# A nanobody against a Gordonia cupin

The target was a ChrR-like cupin domain-containing protein from Gordonia, possibly a single domain of it: MDTSSVSTAGWDINPDGTADWVPWGEGDLARAKVLASGDDYMLVLVEARAGYRGSPHEHTSTEFSHVLSGRLRNQGIEMTSGGAYVAAIGSRHDDFEALEDATYLSVFRI

The starting nanobody, numbered sequentially along its chain, was: QVQLVESGGGLVQVGGSLRLSCVVSGSISIRDTLGWYRQAPGKRREMVADIYMASLTNYAGSVKGRFTISRDNAKKTSYLQMNNVKPEDTGVYYCRLKKLDDYWGQGTQVTVSS

Co-folded model of the target and the binder:
């Protein structure tokens, strides 16, 4: 089957993860890019340098995250490559720190 | 006790520019989504732009490349820069703040004239 017979209607494909980096939060210790989005969902790649801390907040949507590399502390628990979590709407997020340079994916709805 | 107050609406010629502002009274966080929606007569309110964290943005396809959303968290303000406006941009523009619930402003009229 050649590519001329395949429909991509309804798809938005980013085949190599190319996107602009923007600041992640305030300060300069983290940056992110939107790898894909739709229906207000965002799939975001975050790069955080050692010492990055997330500001305390309450989740306004279910949030999934997956650690690609590095080491971070999340709600008192250290996470490394392959680690993942889901945070429910209304849950408190008040302990997030990159213990080493770390890269992770997050999926959430804005 | 959250209130959103839009300003900057009015008449603008086709191809022109206009900047809308929305000031939030009460607390906001960069983890809250700020946005702009619009409603033309006889149509449903539609998303125009959203901004999450300092710089993550989302735009309706009809405004990409022409409109820019930004936020100033210190001033508790979001901005919508509208460039190269078209007649279909006419409508009432509403500021949105999403926490657990949605909060809306009262709206500001934008009218694009030829």
């Amino acid at each position: 089957m050649d590519t001329s017979s395949v429909s991509t209607a309804g798809w938005d494909i980013n085949p190599d993860g190319t996107a602009d980096w923007v600041p992640w939060g305030e300060g300069d210790l983290a940056r992110a890019k939107v790898l894909a989005s739709g229906d207000d969902y965002m799939l975001v790649l975050v790069e955080a340098r050692a010492g990055y801390r997330g500001s305390p907040h309450e989740h306004t949507s279910t949030e999934f995250s997956h650690v690609l590399s590095g080491r971070l502390r999340n709600q008192g628990i250290e996470m490394t490559s392959g680690g993942a979590y889901v945070a429910a709407i209304g849950s408190r997020h008040d302990d997030f720190e990159a213990l080493e340079d770390a890269t992770y994916l997050s999926v959430f709805r804005i | 006790q959250v209130q959103l107050v839009e300003s900057g609406g009015g008449l603008v010629q086709v191809g022109g520019s206009l900047r809308l502002s929305c000031v939030v009274s009460g607390s906001i966080s960069i983890r809250d989504t700020l946005g702009w929606y619009r409603q033309a007569p006889g149509k449903r309110r539609e998303m125009v732009a959203d901004i999450y964290m300092a710089s993550l943005t989302n735009y309706a396809g009809s405004v990409k490349g022409r409109f820019t959303i930004s936020r100033d968290n210190a001033k508790k303000t979001s901005y919508l820069q509208m460039n190269n406006v078209k007649p279909e941009d006419t409508g009432v523009y509403y500021c949105r703040l999403k926490k657990l619930d949605d909060y809306w402003g009262q709206g500001t009229q934008v009218t694009v004239s030829s």

Every structure and binding outcome here came from computation, and none was measured.

## Across the three CDR loops

Round 1 put glycine in place of the binder's Arg31, isoleucine in place of Tyr52 and arginine in place of Lys99. Arg31 had hydrogen-bonded to the target's His57, Tyr52 had rested on its Phe108 and Ile110, and Lys99 had grazed its Thr60. The variant was predicted to bind far more weakly than the starting design. It could not be placed reliably, perhaps because two substantial contacts were disturbed together.

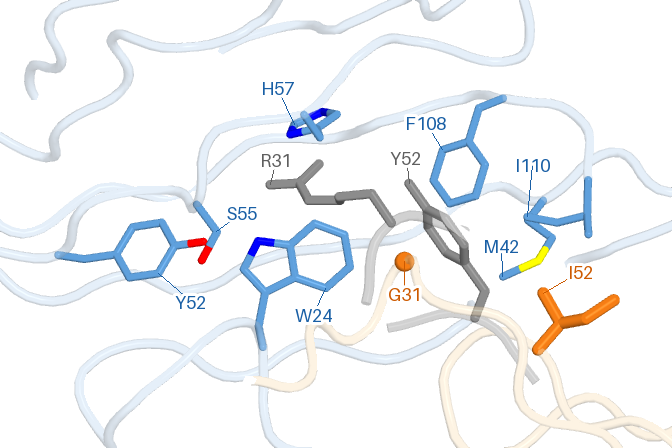
Glycine at 31 and isoleucine at 52 near the target's His57, Phe108 and Ile110, with old side chains gray, new ones orange and target residues blue. Here and below, any dashes link polar atoms that lie close in one sampled model; the text counts only contacts that most of the models share.

Round 2 tried phenylalanine in place of Leu56 and serine in place of both Asn58 and Arg96. Leu56, in CDR2, had sat in a hydrophobic patch formed by the target's Val22, Trp24, Val34 and Met42. Asn58 had skimmed the target, and Arg96 had made no lasting contact. These swaps probably left the binder holding on much less tightly. No trustworthy complex emerged, so crowding by the ring remained only a guess.

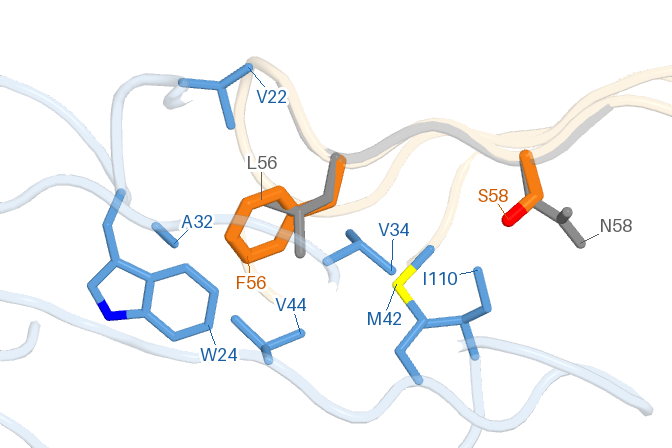
Phenylalanine at 56 and serine at 58, laid onto the earlier pose, near the target's Trp24, Val34 and Met42.

Round 3 placed valine at CDR2 positions 54, 55 and 56. Ala54 had been clear of the target, Ser55 had brushed its Val22 and Pro23, and Leu56 had occupied the patch. Against the starting design, this variant was modelled as far weaker. Its pose was uncertain; a run of β-branched residues may have strained the loop.

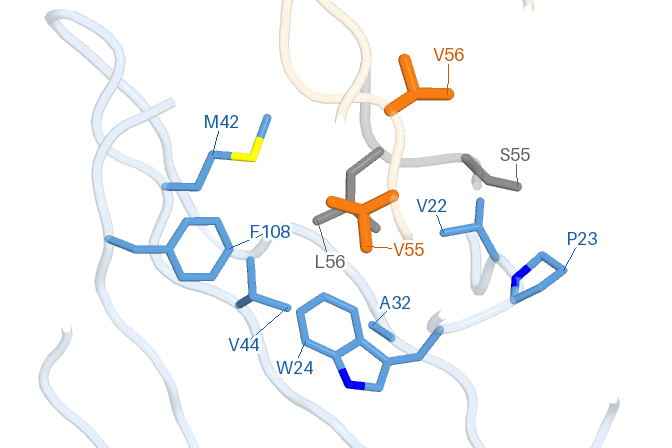
Valines at 55 and 56, laid onto the earlier pose, near the target's Val22, Pro23 and Trp24.

Round 4 used lysine in place of Arg31, valine in place of Leu56 and asparagine in place of Lys99, altering the contacts with the target's His57, hydrophobic patch and Thr60. The combination was a large predicted loss. Without a dependable pose, no single swap could be blamed, and the starting sequence remained the working design.

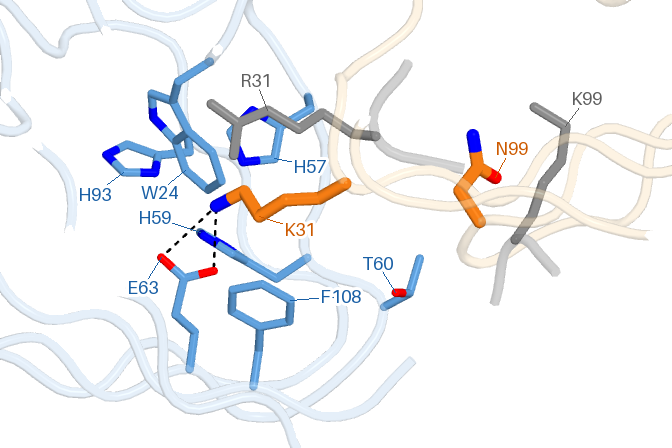
Lysine at 31 and asparagine at 99 near the target's His57, His59 and Thr60.

## The hydrophobic patch and its surroundings

Round 5 made one swap, isoleucine in place of Leu56 in that patch. The variant was expected to bind more strongly and became the working design. Ile56 met the target's Trp24, Val34 and Met42 but no longer Val22. Since the two side chains are isomers, the advantage presumably lay in shape.

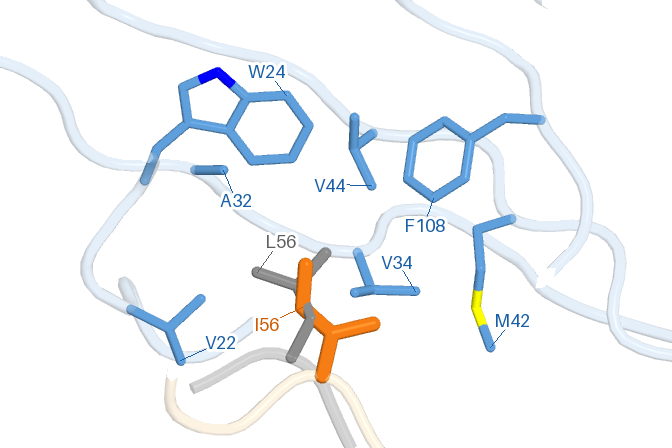
Isoleucine at 56 among the target's Val22, Trp24, Val34 and Met42.

Round 6 combined leucine in place of Ile56 with arginine in place of Ile30, a CDR1 residue lying along the target's Gly25 and Glu26. The pair probably loosened binding greatly. Leu56 now met the target's Val34 and Phe108, away from Trp24, while Arg30 touched Glu26 without a salt bridge and left Gly25. Either change could have hurt.

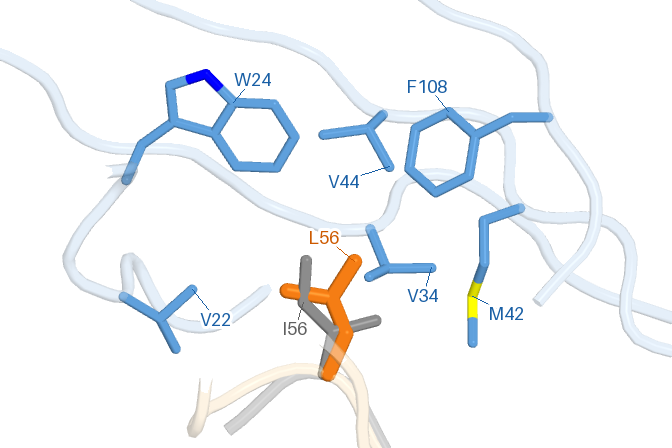
Leucine at 56 near the target's Trp24, Val34 and Phe108.

Round 7 put phenylalanine in place of Arg31 and methionine in place of Leu34. In the working design, Arg31 had leaned on the target's His57 and hydrogen-bonded to the target's Tyr52; Leu34 had no persistent contact. This variant came out tighter in the prediction, and both swaps were kept. Phe31 lay against the target's Ser55 and His57, Met34 stayed off the interface, and the binder's Arg96 gained a salt bridge to the target's Asp40. The ring was a plausible contributor, though this round did not isolate it.

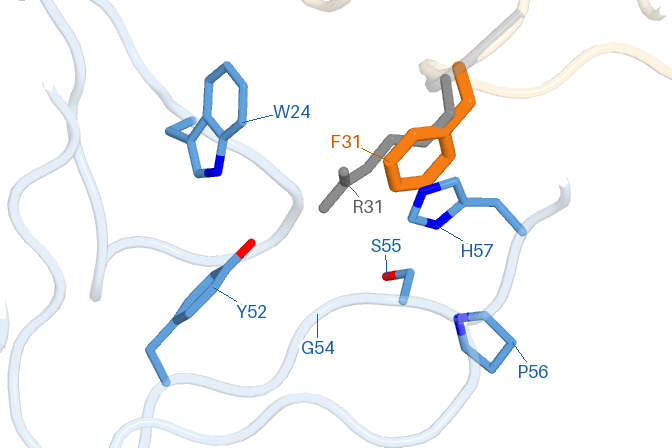
Phenylalanine at 31 near the target's Tyr52, Ser55 and His57.

Round 8 paired leucine in place of Ile56, then touching the target's Trp24 and Met42, with tyrosine in place of Leu100, a CDR3 residue at the fringe of the target's Ile89 and His59. Together they were a large computed loss. Leu56 reached across the patch and Tyr100 met Ile89, so the contacts offered little explanation, although the result agreed with the earlier preference for isoleucine.

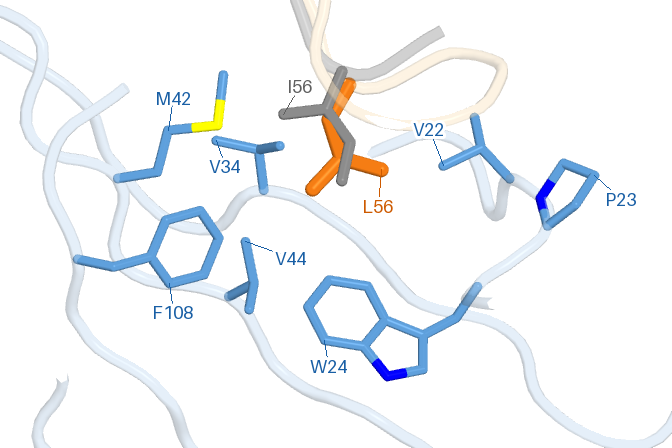
Leucine at 56 among the target's Val22, Trp24, Val34 and Met42.

Round 9 tried tyrosine in place of Ala54, which had made no regular contact. Binding was expected to be weaker than for the working design. Tyr54 hydrogen-bonded to the target's Glu26, but the binder's Arg96 lost its salt bridge and its Asp50 left the target's Ile110. An exposed hydrogen bond competes with water, and this one may not have paid for the disturbance elsewhere.

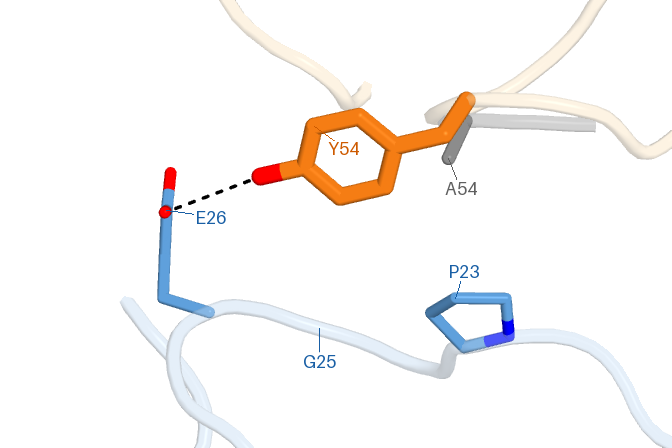
Tyrosine at 54 near the target's Pro23, Gly25 and Glu26.

## Around the target's Asp40, Ile110 and His57

Round 10 brought glycine in place of Asp50, arginine in place of Ser55 and isoleucine in place of Leu100. Asp50 had touched the target's Ile110 and the like-charged Asp40; the other two had only glancing contacts. These swaps probably tightened binding, and all three were carried forward.

Gly50 hardly reached the target, Arg55 rested on its Val22 and Ile100 on its Ile89. The binder's Tyr52, Ala54 and Asn58 gained contacts with the target's Trp24, Pro23 and Ile110, respectively, although the Arg96 salt bridge and Ile56's contact with Met42 disappeared. Relief of charge repulsion may have let CDR2 settle closer, but the credit could not be divided.

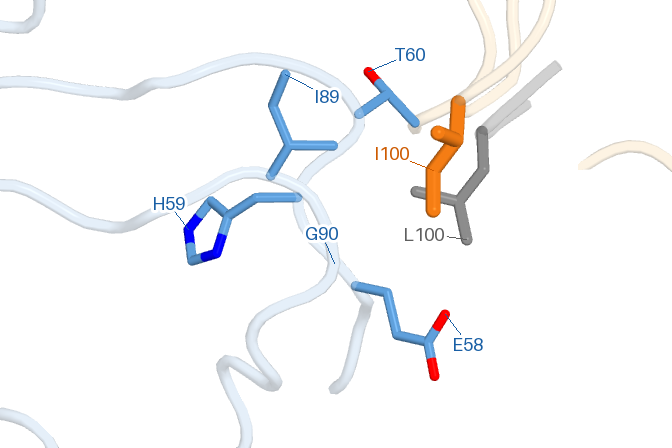
Isoleucine at 100 near the target's His59, Ile89 and Gly90.

Round 11 put lysine in place of the binder's Tyr52 and serine in place of Asn58. The tyrosine had spanned the target's Trp24, Phe108 and Ile110, and the asparagine its Met42 and Ile110. The variant was modelled as far weaker than the working design. Ser58 kept its partners, but Lys52 lost Trp24. A charged, flexible chain was probably a poor substitute for a ring among these nonpolar residues.

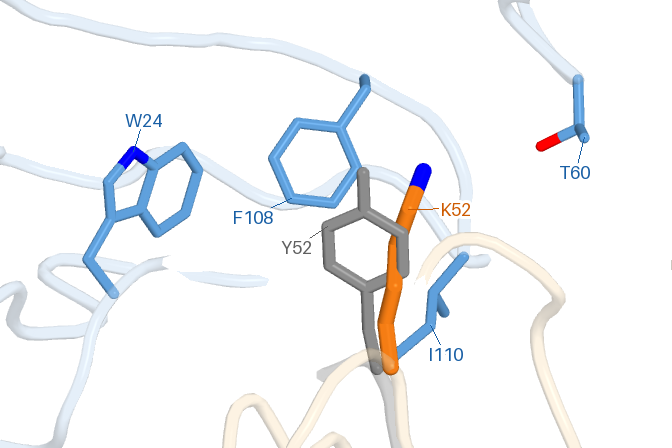
Lysine at 52 near the target's Trp24, Phe108 and Ile110.

Round 12 tested only glutamine in place of Phe31, the ring against the target's Ser55 and His57. This was a large predicted loss. Gln31 kept His57 but not Ser55, and the binder's Ala54 and Asn58 also lost contacts. The broad ring seemed to help seat CDR2 as well as its own loop.

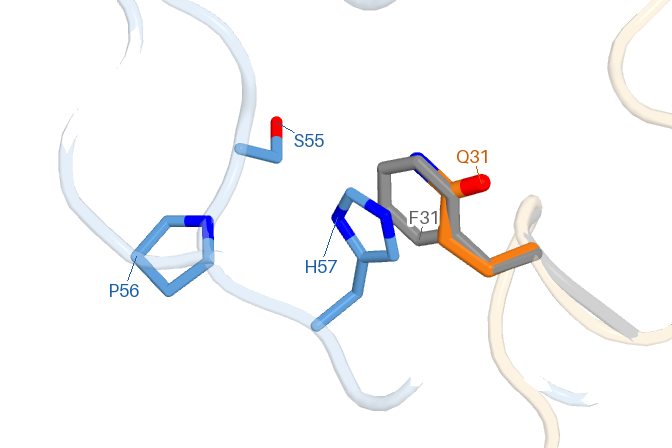
Glutamine at 31 near the target's Ser55, Pro56 and His57.

## The target's Thr60 and Gly25 loops

Round 13 introduced valine in place of both Ile30 and Ile100, and arginine in place of Lys98. Ile30 had covered the target's Gly25 and Glu26, and Ile100 its Ile89; Lys98 had hydrogen-bonded to the backbone of its Thr60 and lain against Ile110. Weaker binding was predicted. Val30 kept its contacts, Val100 shifted to the target's Glu58 and Gly90, and Arg98 bonded instead to the backbone of Arg109 and Ile110. Leaving Thr60 or Ile89 may have been the cost.

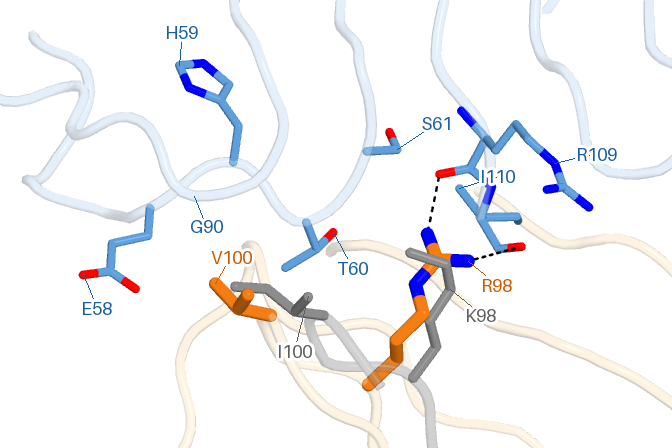
Arginine at 98 and valine at 100 near the target's Glu58, Thr60, Arg109 and Ile110.

Round 14 tried phenylalanine in place of Ile30, glutamate in place of Asp32 and glycine in place of Lys99. Ile30 had lain on the Gly25 loop, Asp32 had been free of the target, and Lys99 had brushed its Thr60. The binder probably held much less tightly afterwards. Contacts at these positions were unchanged, and Ile100's departure from the target's Ile89 hardly explained so large a drop.

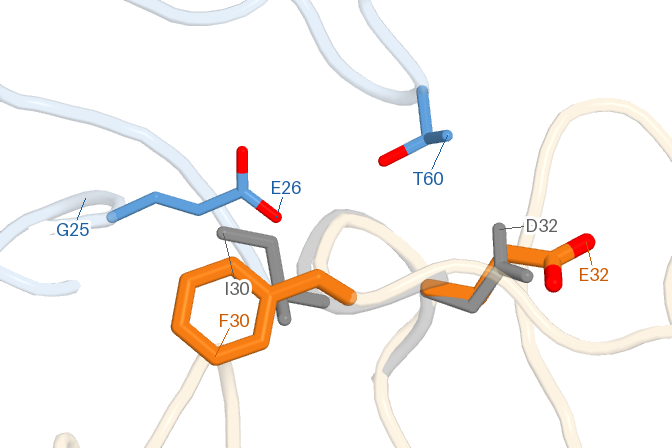
Phenylalanine at 30 and glutamate at 32 with the target's Gly25, Glu26 and Thr60.

Round 15 put valine alone in place of Lys98, the hydrogen-bond donor to the target's Thr60. The variant was computed to bind more weakly than the working design. Val98 only skimmed Thr60 and missed Ile110, while Ile100 again left the target's Ile89. Lysine's reach and amino group probably held CDR3 in position.

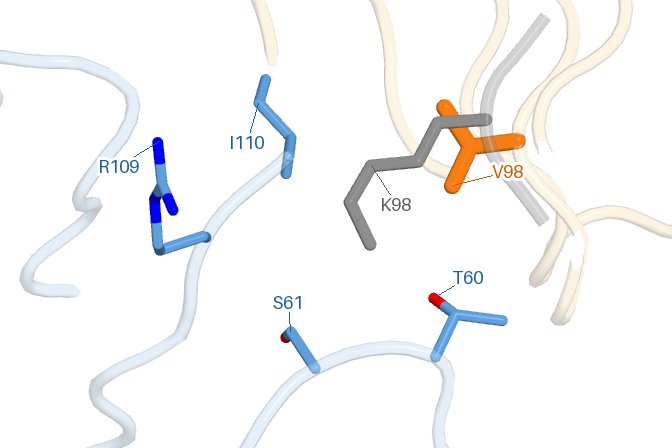
Valine at 98 near the target's Thr60, Ser61 and Ile110.

## The target's His57 and Val22 surfaces

Round 16 combined isoleucine in place of Phe31, phenylalanine in place of Tyr52 and serine in place of Arg55. The old residues had touched, respectively, the target's Ser55 and His57, its Trp24, Phe108 and Ile110, and its Val22. The set was a large modelled loss. Positions 52 and 55 kept their partners, whereas Ile31 lost the target's Ser55, and the binder's Ile30 and Ala54 each lost a contact. That cast suspicion on position 31 without clearing the others.

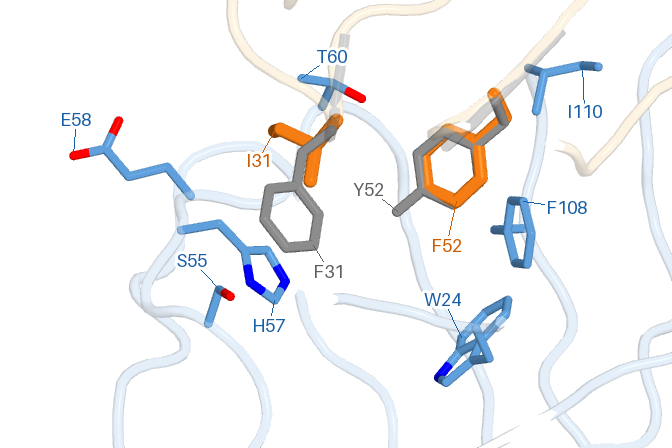
Isoleucine at 31 and phenylalanine at 52 near the target's Trp24, Ser55, His57 and Phe108.

Round 17 tried alanine in place of Arg55, beside the target's Val22. Binding was expected to be on par with the working design, which kept its arginine. Ala55 still met Val22, suggesting that the contact needed little beyond the base of the side chain, and that round 10 had owed little to arginine's charge.

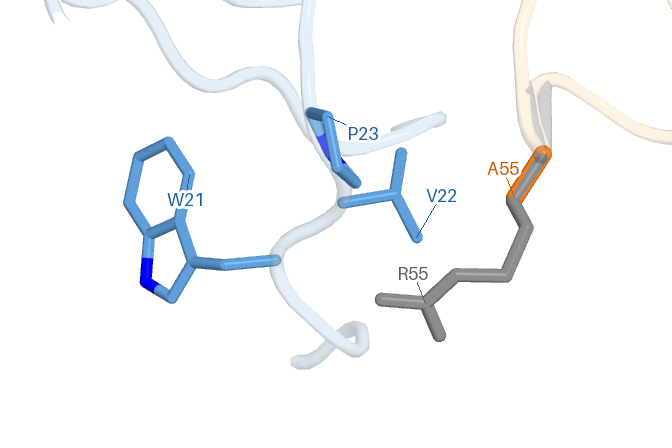
Alanine at 55 near the target's Trp21, Val22 and Pro23.

Round 18 put valine in place of Phe31, opposite the target's Ser55 and His57. The swap probably weakened binding greatly. Like glutamine and isoleucine, valine touched only His57, and the binder's Ala54 came away from the target's Pro23. Hydrophobicity alone was apparently no replacement for the ring's size and flat face.

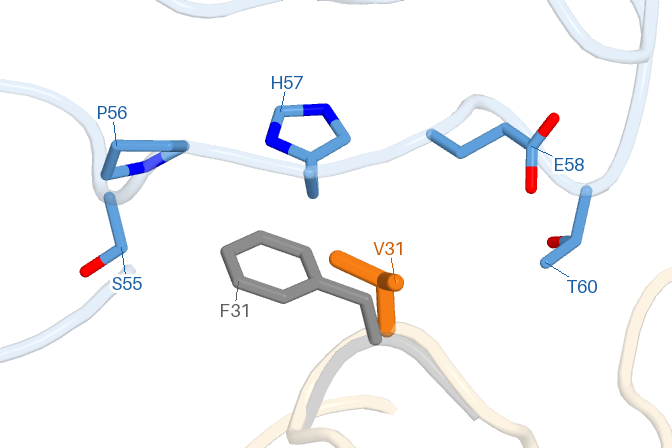
Valine at 31 near the target's Ser55, Pro56 and His57.

Round 19 used tyrosine in place of Met53, valine in place of Arg55 and histidine in place of Lys99. Met53 had lain against the target's Trp24 and Gly25, Arg55 against its Val22, and Lys99 just within reach of its Thr60. The variant was predicted to be far weaker than the working design. It gave no credible pose, leaving the cause unresolved.

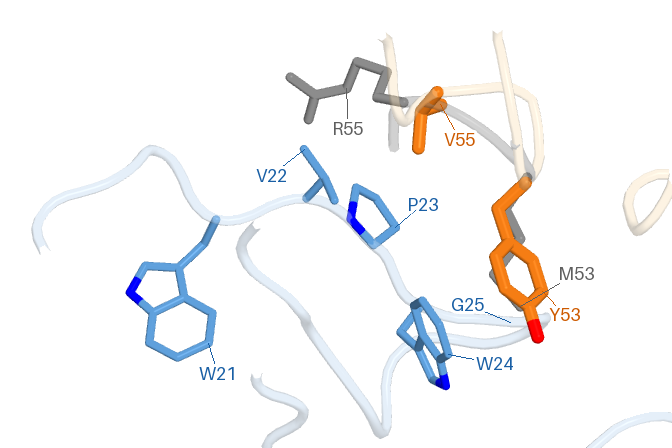
Tyrosine at 53 and valine at 55 near the target's Val22, Trp24 and Gly25.

## What this target wants

The best design was that of round 10, carrying Phe31, Met34, Gly50, Arg55, Ile56 and Ile100. Its interface was modelled confidently, and it was predicted to bind far better than the start: QVQLVESGGGLVQVGGSLRLSCVVSGSISIFDTMGWYRQAPGKRREMVAGIYMARITNYAGSVKGRFTISRDNAKKTSYLQMNNVKPEDTGVYYCRLKKIDDYWGQGTQVTVSS

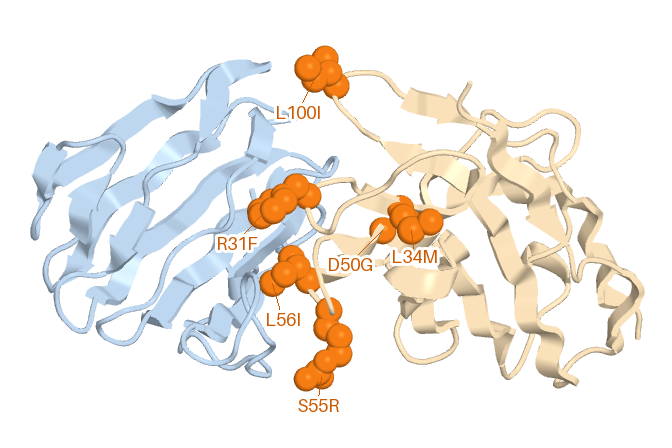
The final complex, with the target pale blue, the binder pale orange and the side chains that differ from the start as orange spheres.

The predictions favored a largely nonpolar interface with a few polar anchors. The clearest preferences, each backed by a lone swap, were phenylalanine at 31 against the target's Ser55 and His57, isoleucine over leucine at 56 beside its Trp24, and lysine at 98 reaching its Thr60 backbone.

The binder's Tyr52 spanned the target's Trp24, Phe108 and Ile110, supported by Ile30 and Met53 along the Gly25 loop, Asn58 at Met42, and Ile100 at Ile89. These looked worth keeping, though none was changed alone. Hydrogen bonds from the binder's Tyr37 to the target's Asp40, and from Arg96 to its Ile110 backbone, added polar support. Position 55 accepted arginine or alanine equally.

The predictions argued against smaller, nonaromatic side chains at 31, tyrosine at 54, valine at 98 and, more tentatively, an acid at 50 facing the target's Asp40. They rewarded close fit more consistently than a new hydrogen bond or salt bridge.